# Nanobody variants against ribosomal protein uL14c

The target is large ribosomal subunit protein uL14c from Helicosporidium sp. subsp. Simulium jonesii.

Target sequence: MIQAQTILQVADNTGAKEIMCIRVLRGSSKKGARVGDIIVAVVKKTKKQTSVKKSEIVRAVIVRTRTTIHRANGMHLKFNENAAVLVTKELHPKGTRLFGPIPYECSEAGLNSIISLAPYII

Starting nanobody sequence: EVQLVESGGGLVQPGGSLTLSCAASGFTSDILVTAWYRQAPGKKRELVAFITDDGKRGYMDSVKGRFTISRDNAKNSVYLQMNSLRAEDTAVYYCAADHLNKEPFSWGQGTLVTVSS

Structure prediction before any mutation:
Amino acid sequence: MIQAQTILQVADNTGAKEIMCIRVLRGSSKKGARVGDIIVAVVKKTKKQTSVKKSEIVRAVIVRTRTTIHRANGMHLKFNENAAVLVTKELHPKGTRLFGPIPYECSEAGLNSIISLAPYII
Amino acid sequence: EVQLVESGGGLVQPGGSLTLSCAASGFTSDILVTAWYRQAPGKKRELVAFITDDGKRGYMDSVKGRFTISRDNAKNSVYLQMNSLRAEDTAVYYCAADHLNKEPFSWGQGTLVTVSS
């Protein structure tokens, strides 16, 4: 589960590399956030010379977690990382490209702009 | 619709203390994060500390242990207690508010903190 102070990798081309969760805005669980949930985060690491700055407060959508996703068909899915994509308050991606697999659960959460940029959906 | 007014800046010697205040007025119920930023001459504005609507707090590394952010909901005010001040803390300090549904951030006018002998 993603909670306050959890570090996430950024899976887009905004230039941000790591963010820290500070507030769960749209959580599917009282214990924290899951894939498809919305968080407020602070940017902890960036590439050089980026439009997104270190210490900037941002919105992000969780796209991968180390926590297991349980699917109705009995499949269990988890990742080796916690990852998120930066979004505007209107939930539009801030980047133009996403990296890595995006779980179908993001579509079920109504995040079609994220899904449309995904390199592949699993 | 939200106005933020900072106060409490001034001149202080190294090792001294100051308390900055950020008074919010207007429609404050959708504020998710209140933050202090600072900008030194010739430098980019940087996040110093934040407090969320549910009470989570954070600080930049260089001020951890020296600065404390707090909130008084009855006064619609957020405070930054600055202890053990150093010359590098000299800057204009800005209060900012991140809203649930509204862009952009609300910003105050800034208050100058000078740390000098």

All structures here are predicted, and every binding outcome is computed from those models rather than measured.

## 1. D98I

The D98I variant, modelled in complex with the target, is seemingly a far weaker binder than the starting design. In the binder's CDR3 loop, D98 forms salt bridges with target R59 and K89. Isoleucine gives these up and rests against target V40. Some packing appears elsewhere, but binder H99 loses its backbone hydrogen bonds to R59 and K89, and binder D54 loses its salt bridge to target R23. The new nonpolar contacts probably cannot repay these polar losses. The starting sequence remains the working design.

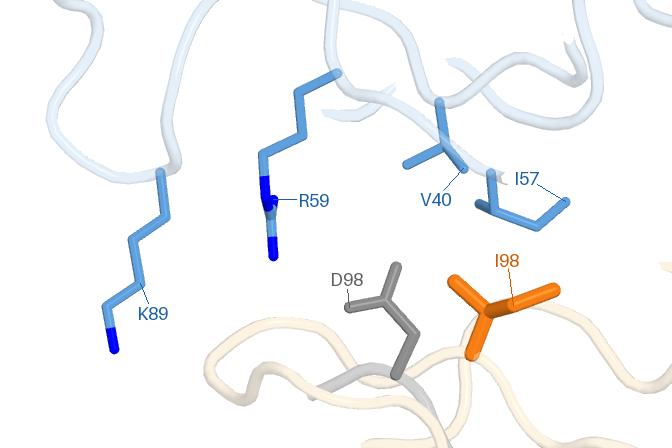
D98I beside target V40, I57, R59 and K89, with the old side chain in gray, the new one in orange and target residues in blue. Only one of the repeated predictions is pictured each time, with dashes for its possible hydrogen bonds; some don't hold up in repeat predictions, and the text doesn't count them.

## 2. H99E

H99E seems not to matter for predicted binding. This CDR3 residue hydrogen-bonds to target R59 and K89 through its backbone, which glutamate does as well as histidine. The added negative charge forms no salt bridge with either residue, and a new contact between binder E103 and target T88 brings no evident benefit. The mutation is not kept.

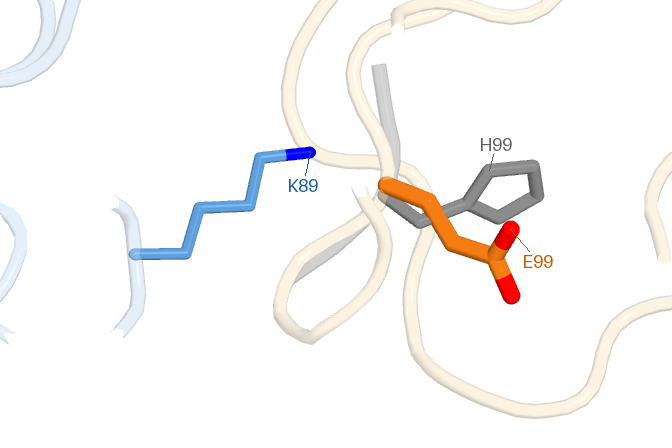
H99E with target K89.

## 3. V33L

If we introduce V33L, we see looser predicted binding. In CDR1, V33 lies against target I22, whereas the longer leucine meets target I57 instead. Binder L32, L100 and E103 gain contacts with target R23, L25 and T88, respectively, yet these do not compensate. The fit of a compact side chain against I22 may count for more than added contact, and V33 stays.

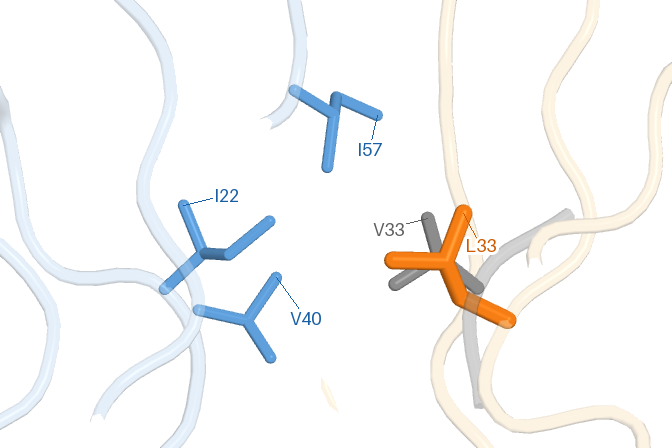
V33L with target I22, V40 and I57.

## 4. H99L

H99L has no appreciable effect on predicted binding. Leucine keeps the backbone hydrogen bonds to target R59 and K89, while binder F50 gains contact with target M20 and binder E103 no longer sits close to the like-charged target E90. Histidine, glutamate and leucine fare alike, suggesting that position 99 works mainly through its backbone. The working design is unchanged.

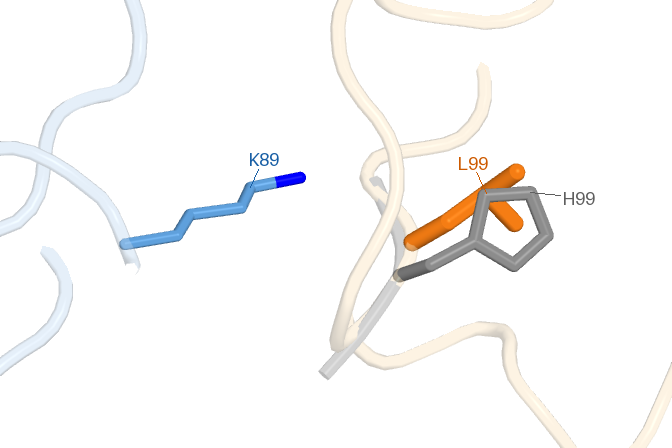
H99L with target K89.

## 5. D98Q

D98Q in the binder, when compared with the working design, produces much looser predicted binding. Glutamine is polar, but it is longer than aspartate and lacks the charge that pairs with target R59 and K89. The variant cannot be placed reliably on the target, so its contacts are unknown. It plausibly surrenders the salt bridges without supplying a substitute, and it is set aside.

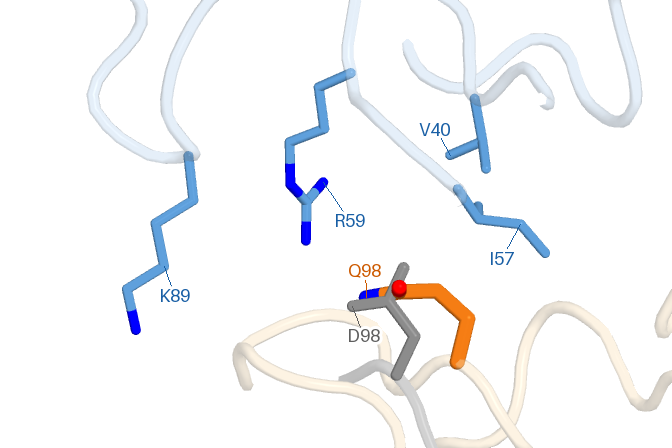
D98Q with target V40, I57, R59 and K89.

## 6. L100E

Engineered into the working design, the L100E mutation preserves predicted binding to the target. Both leucine and glutamate at this CDR3 position make a backbone hydrogen bond to target R59, which probably explains why such different side chains are tolerated. The close approach of binder E103 to target E90 again disappears without a clear gain. L100 is retained.

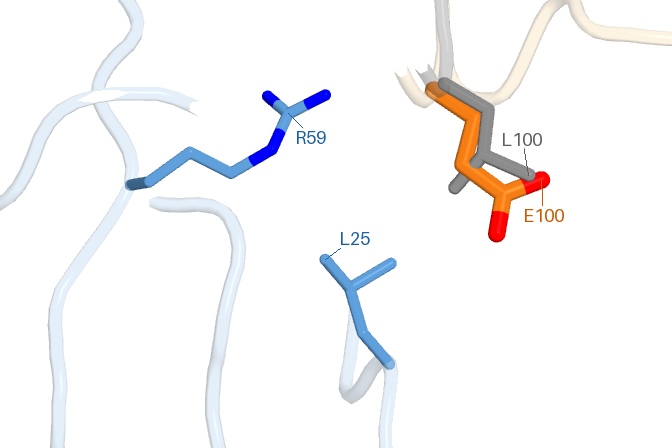
L100E with target L25 and R59.

## 7. T52Y

Modelled with the target, the T52Y variant appears to be a far weaker binder. T52 in CDR2 sits against target R23, the arginine that also forms salt bridges with binder D53 and D54. With tyrosine, the model finds no dependable binding arrangement. The large ring may not fit where threonine does, and the mutation is dropped.

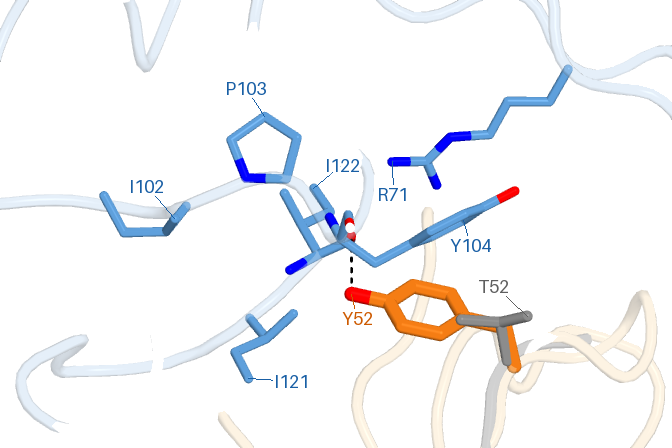
T52Y, with the old binder laid onto the new pose and target R71, I102, P103, Y104, I121 and I122 drawn.

## 8. T52E

T52E seems to hurt predicted binding severely. An acidic residue near target R23 might be expected to add a salt bridge, but the placement of this variant is also too uncertain to interpret. Tyrosine and glutamate differ in chemistry yet both exceed threonine in size, which suggests that space beside R23 is limited. The working design keeps T52.

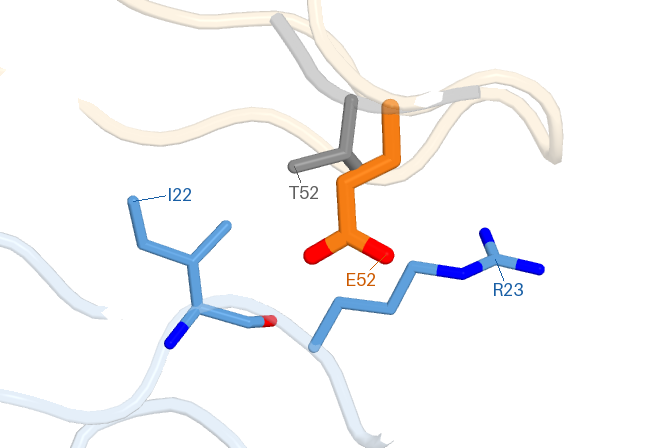
T52E with target I22 and R23.

## 9. K56N

If we introduce K56N, the prediction is tighter binding. Both the old and new CDR2 side chains contact target A4, and binder F50 gains packing against target M20. A short, neutral amide may suit this largely nonpolar patch better than a long, charged lysine. The contacts explain the gain only partly, since the same F50 contact accompanies H99L without benefit. K56N enters the working design.

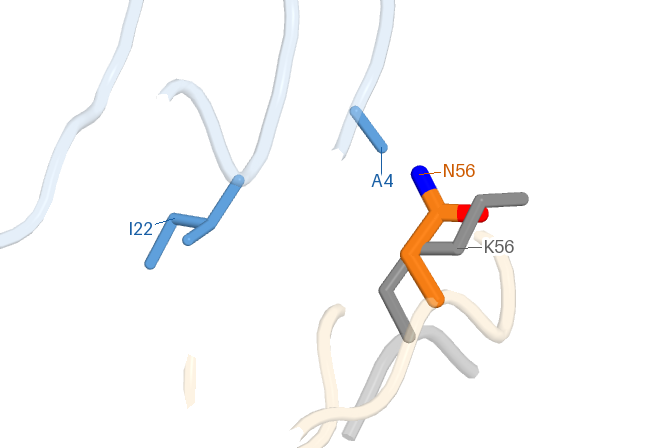
K56N with target A4 and I22.

## 10. N56L/E103W/F105I

N56L/E103W/F105I greatly weakens predicted binding. L56 keeps the contact with target A4 and also reaches I22, and in CDR3, W103 lies against target K89 as glutamate does. However, I105 fails to hold the contact that F105 makes with target I57. Binder T52 also parts from target I22 and R23, and the binder's framework residue L47 from target S55. The loss cannot be assigned to any one mutation, and none is carried forward.

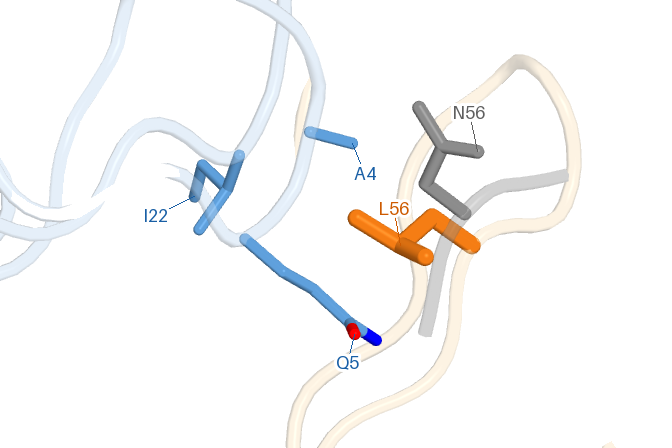
N56L with target A4, Q5 and I22.

## 11. D98F/H99L/F105L

Compared with the working design, D98F/H99L/F105L produces tighter predicted binding. F98 exchanges the aspartate salt bridges for packing across target V40, I57 and R59. L99 keeps the backbone bond to R59 but not to K89, and L105 maintains contact with target I57.

The surrounding contacts also shift. Binder E103 now forms a salt bridge with target R59, binder N101 replaces K102 as a backbone partner of target K89, and the binder's framework Y37 meets target S55. An aromatic ring may cover this surface as isoleucine and glutamine cannot, although this trial does not separate the mutations. All three are carried forward.

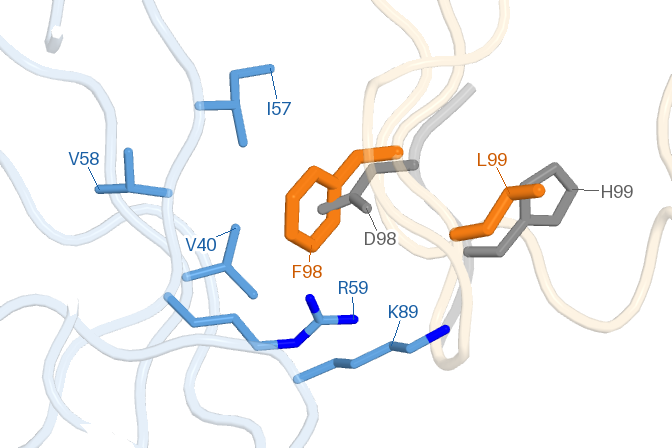
D98F and H99L with target V40, I57, V58, R59 and K89.

## 12. R57I

Built into the working design, R57I leaves predicted binding about the same. Whether arginine or isoleucine, this binder CDR2 residue only grazes target Q5, so its chemistry probably matters little. Binder L47 loses a backbone hydrogen bond to target S55, and binder L105 loses contact with the target's I57, without evident cost. The mutation is not adopted.

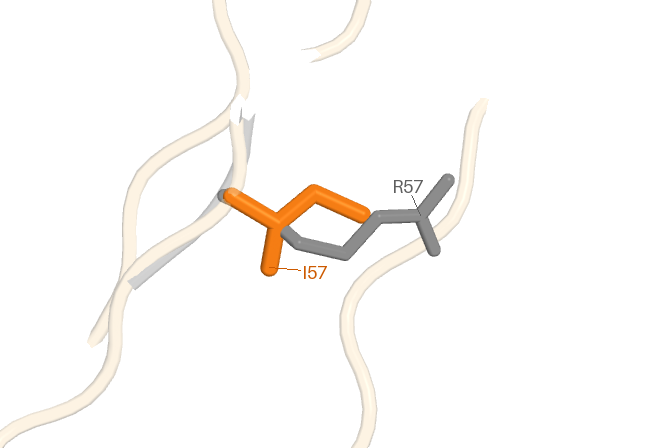
R57I in the binder, with no target residue close enough to be drawn.

## 13. N56I

The N56I variant is seemingly a weaker binder in the modelled complex. In the working design, N56 both touches target A4 and hydrogen-bonds to the backbone of target I22. Isoleucine keeps the A4 contact, but its side chain cannot form that bond, and binder T52 also loses its packing on I22. New contacts from binder D54 to target K30 and from binder R57 to target Q5 do not make up the difference. The amide's hydrogen bond therefore appears useful, and N56 stays.

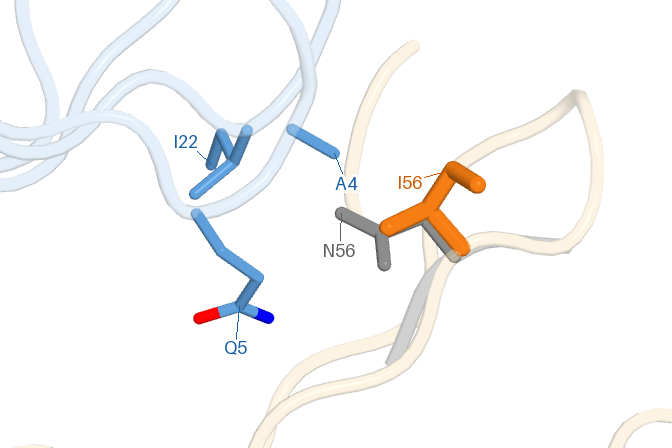
N56I with target A4, Q5 and I22.

## 14. F98N

F98N seems to hurt binding in the model. Phenylalanine spans target V40, I57 and R59, whereas asparagine reaches only I57. Binder Y37 and L47 lose contacts with target S55, binder N101 loses its backbone bond to target K89, and binder E103 comes close to the like-charged target E90. This single mutation supports a contribution from the ring itself, probably through its broad nonpolar face. F98 is retained.

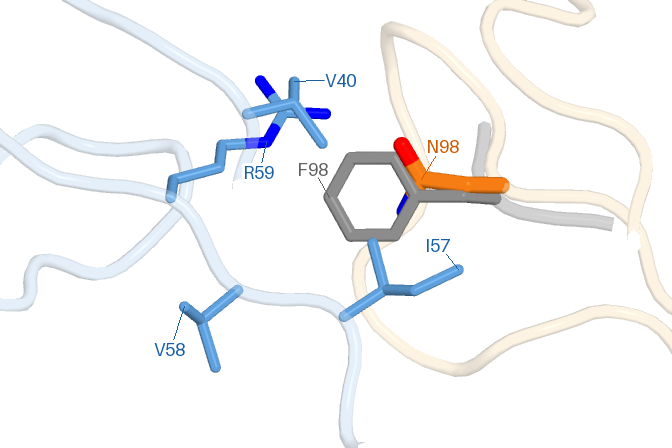
F98N with target V40, I57, V58 and R59.

## 15. P104G

If we introduce P104G, we see tighter predicted binding. Neither proline nor glycine at this CDR3 position makes a lasting contact with the target. Nearby, however, binder K102 gains a backbone hydrogen bond to target R59, although binder E103 also approaches the negative charge of target E90. Removing the rigid proline ring may let the loop settle more favorably against R59. P104G joins the working design.

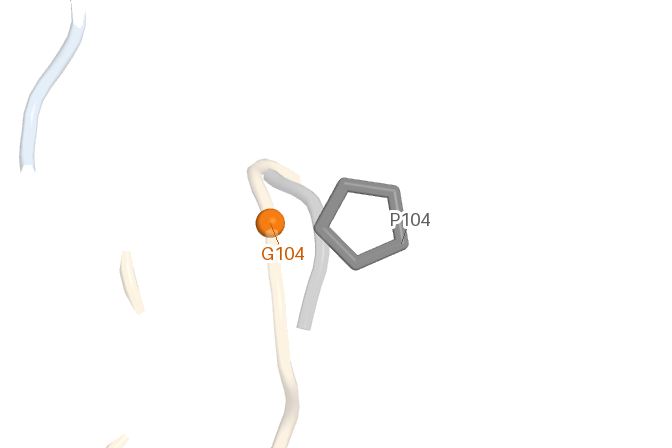
P104G in the binder, with no target residue near enough to be shown.

## 16. E103Q

E103Q has essentially no effect on predicted binding. Glutamine keeps the contact with target T88 and the hydrogen bond to the backbone of target K89. It loses the salt bridge to R59 and the packing on K89, but also removes the like-charge pairing with target E90, while binder N56 gains a hydrogen bond to target Q5. These gains and losses may roughly cancel. E103 remains in place.

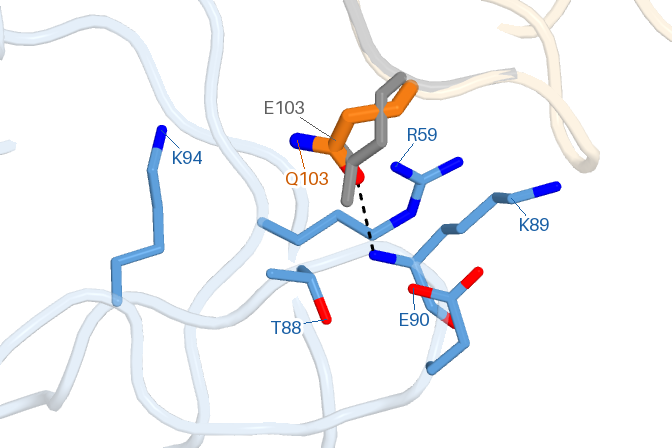
E103Q with target R59, T88, K89, E90 and K94.

## 17. V33R

V33R, when compared with the working design, produces far looser predicted binding. It replaces the valine resting on target I22 with a long, positively charged side chain, and no trustworthy model of the complex results. Together with the milder loss from leucine, this suggests that the site favors a small nonpolar residue. V33 is kept.

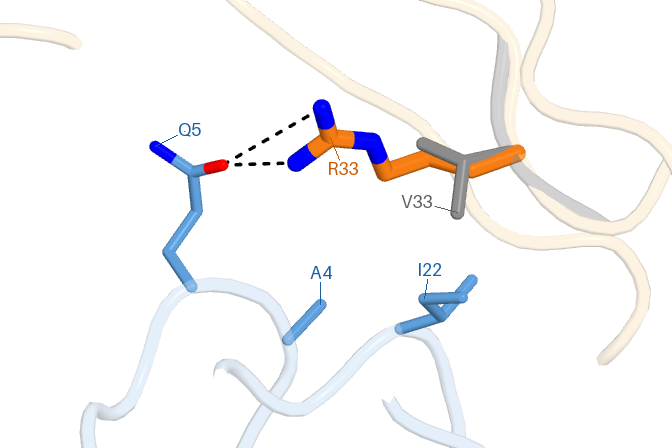
V33R, with the old binder laid onto the new pose and target A4, Q5 and I22 drawn.

## The final design and what the predictions favor

The best design overall carries K56N/D98F/H99L/P104G/F105L. It is predicted to bind far better than the starting design, and its interface is modelled with confidence.

Final sequence: EVQLVESGGGLVQPGGSLTLSCAASGFTSDILVTAWYRQAPGKKRELVAFITDDGNRGYMDSVKGRFTISRDNAKNSVYLQMNSLRAEDTAVYYCAAFLLNKEGLSWGQGTLVTVSS

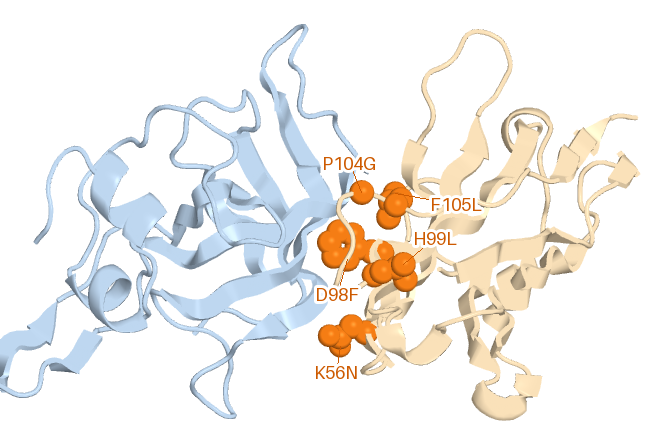
The whole final complex, with the target in pale blue, the binder in pale orange and side chains that differ from the start as orange spheres.

Around target I22 and R23, the predictions favor compact binder side chains: valine at 33, threonine at 52 and asparagine at 56, whose amide bonds to the target backbone. Binder L32 and F50 add nonpolar packing on target L25, M20 and I22, while the acidic binder residues D53 and D54 pair with R23.

Over target V40, I57 and R59, the predictions favor phenylalanine at binder position 98, tested only alongside L99 and L105. The CDR3 backbone from 99 to 102 bonds to target R59 and K89, apparently helped by glycine at 104. Binder positions 57, 99, 100 and 103 tolerate the single substitutions tried.

The models disfavor larger side chains at 33 and 52, replacing the amide at 56 with a purely nonpolar group, and residues at 98 that offer neither salt bridges nor broad packing.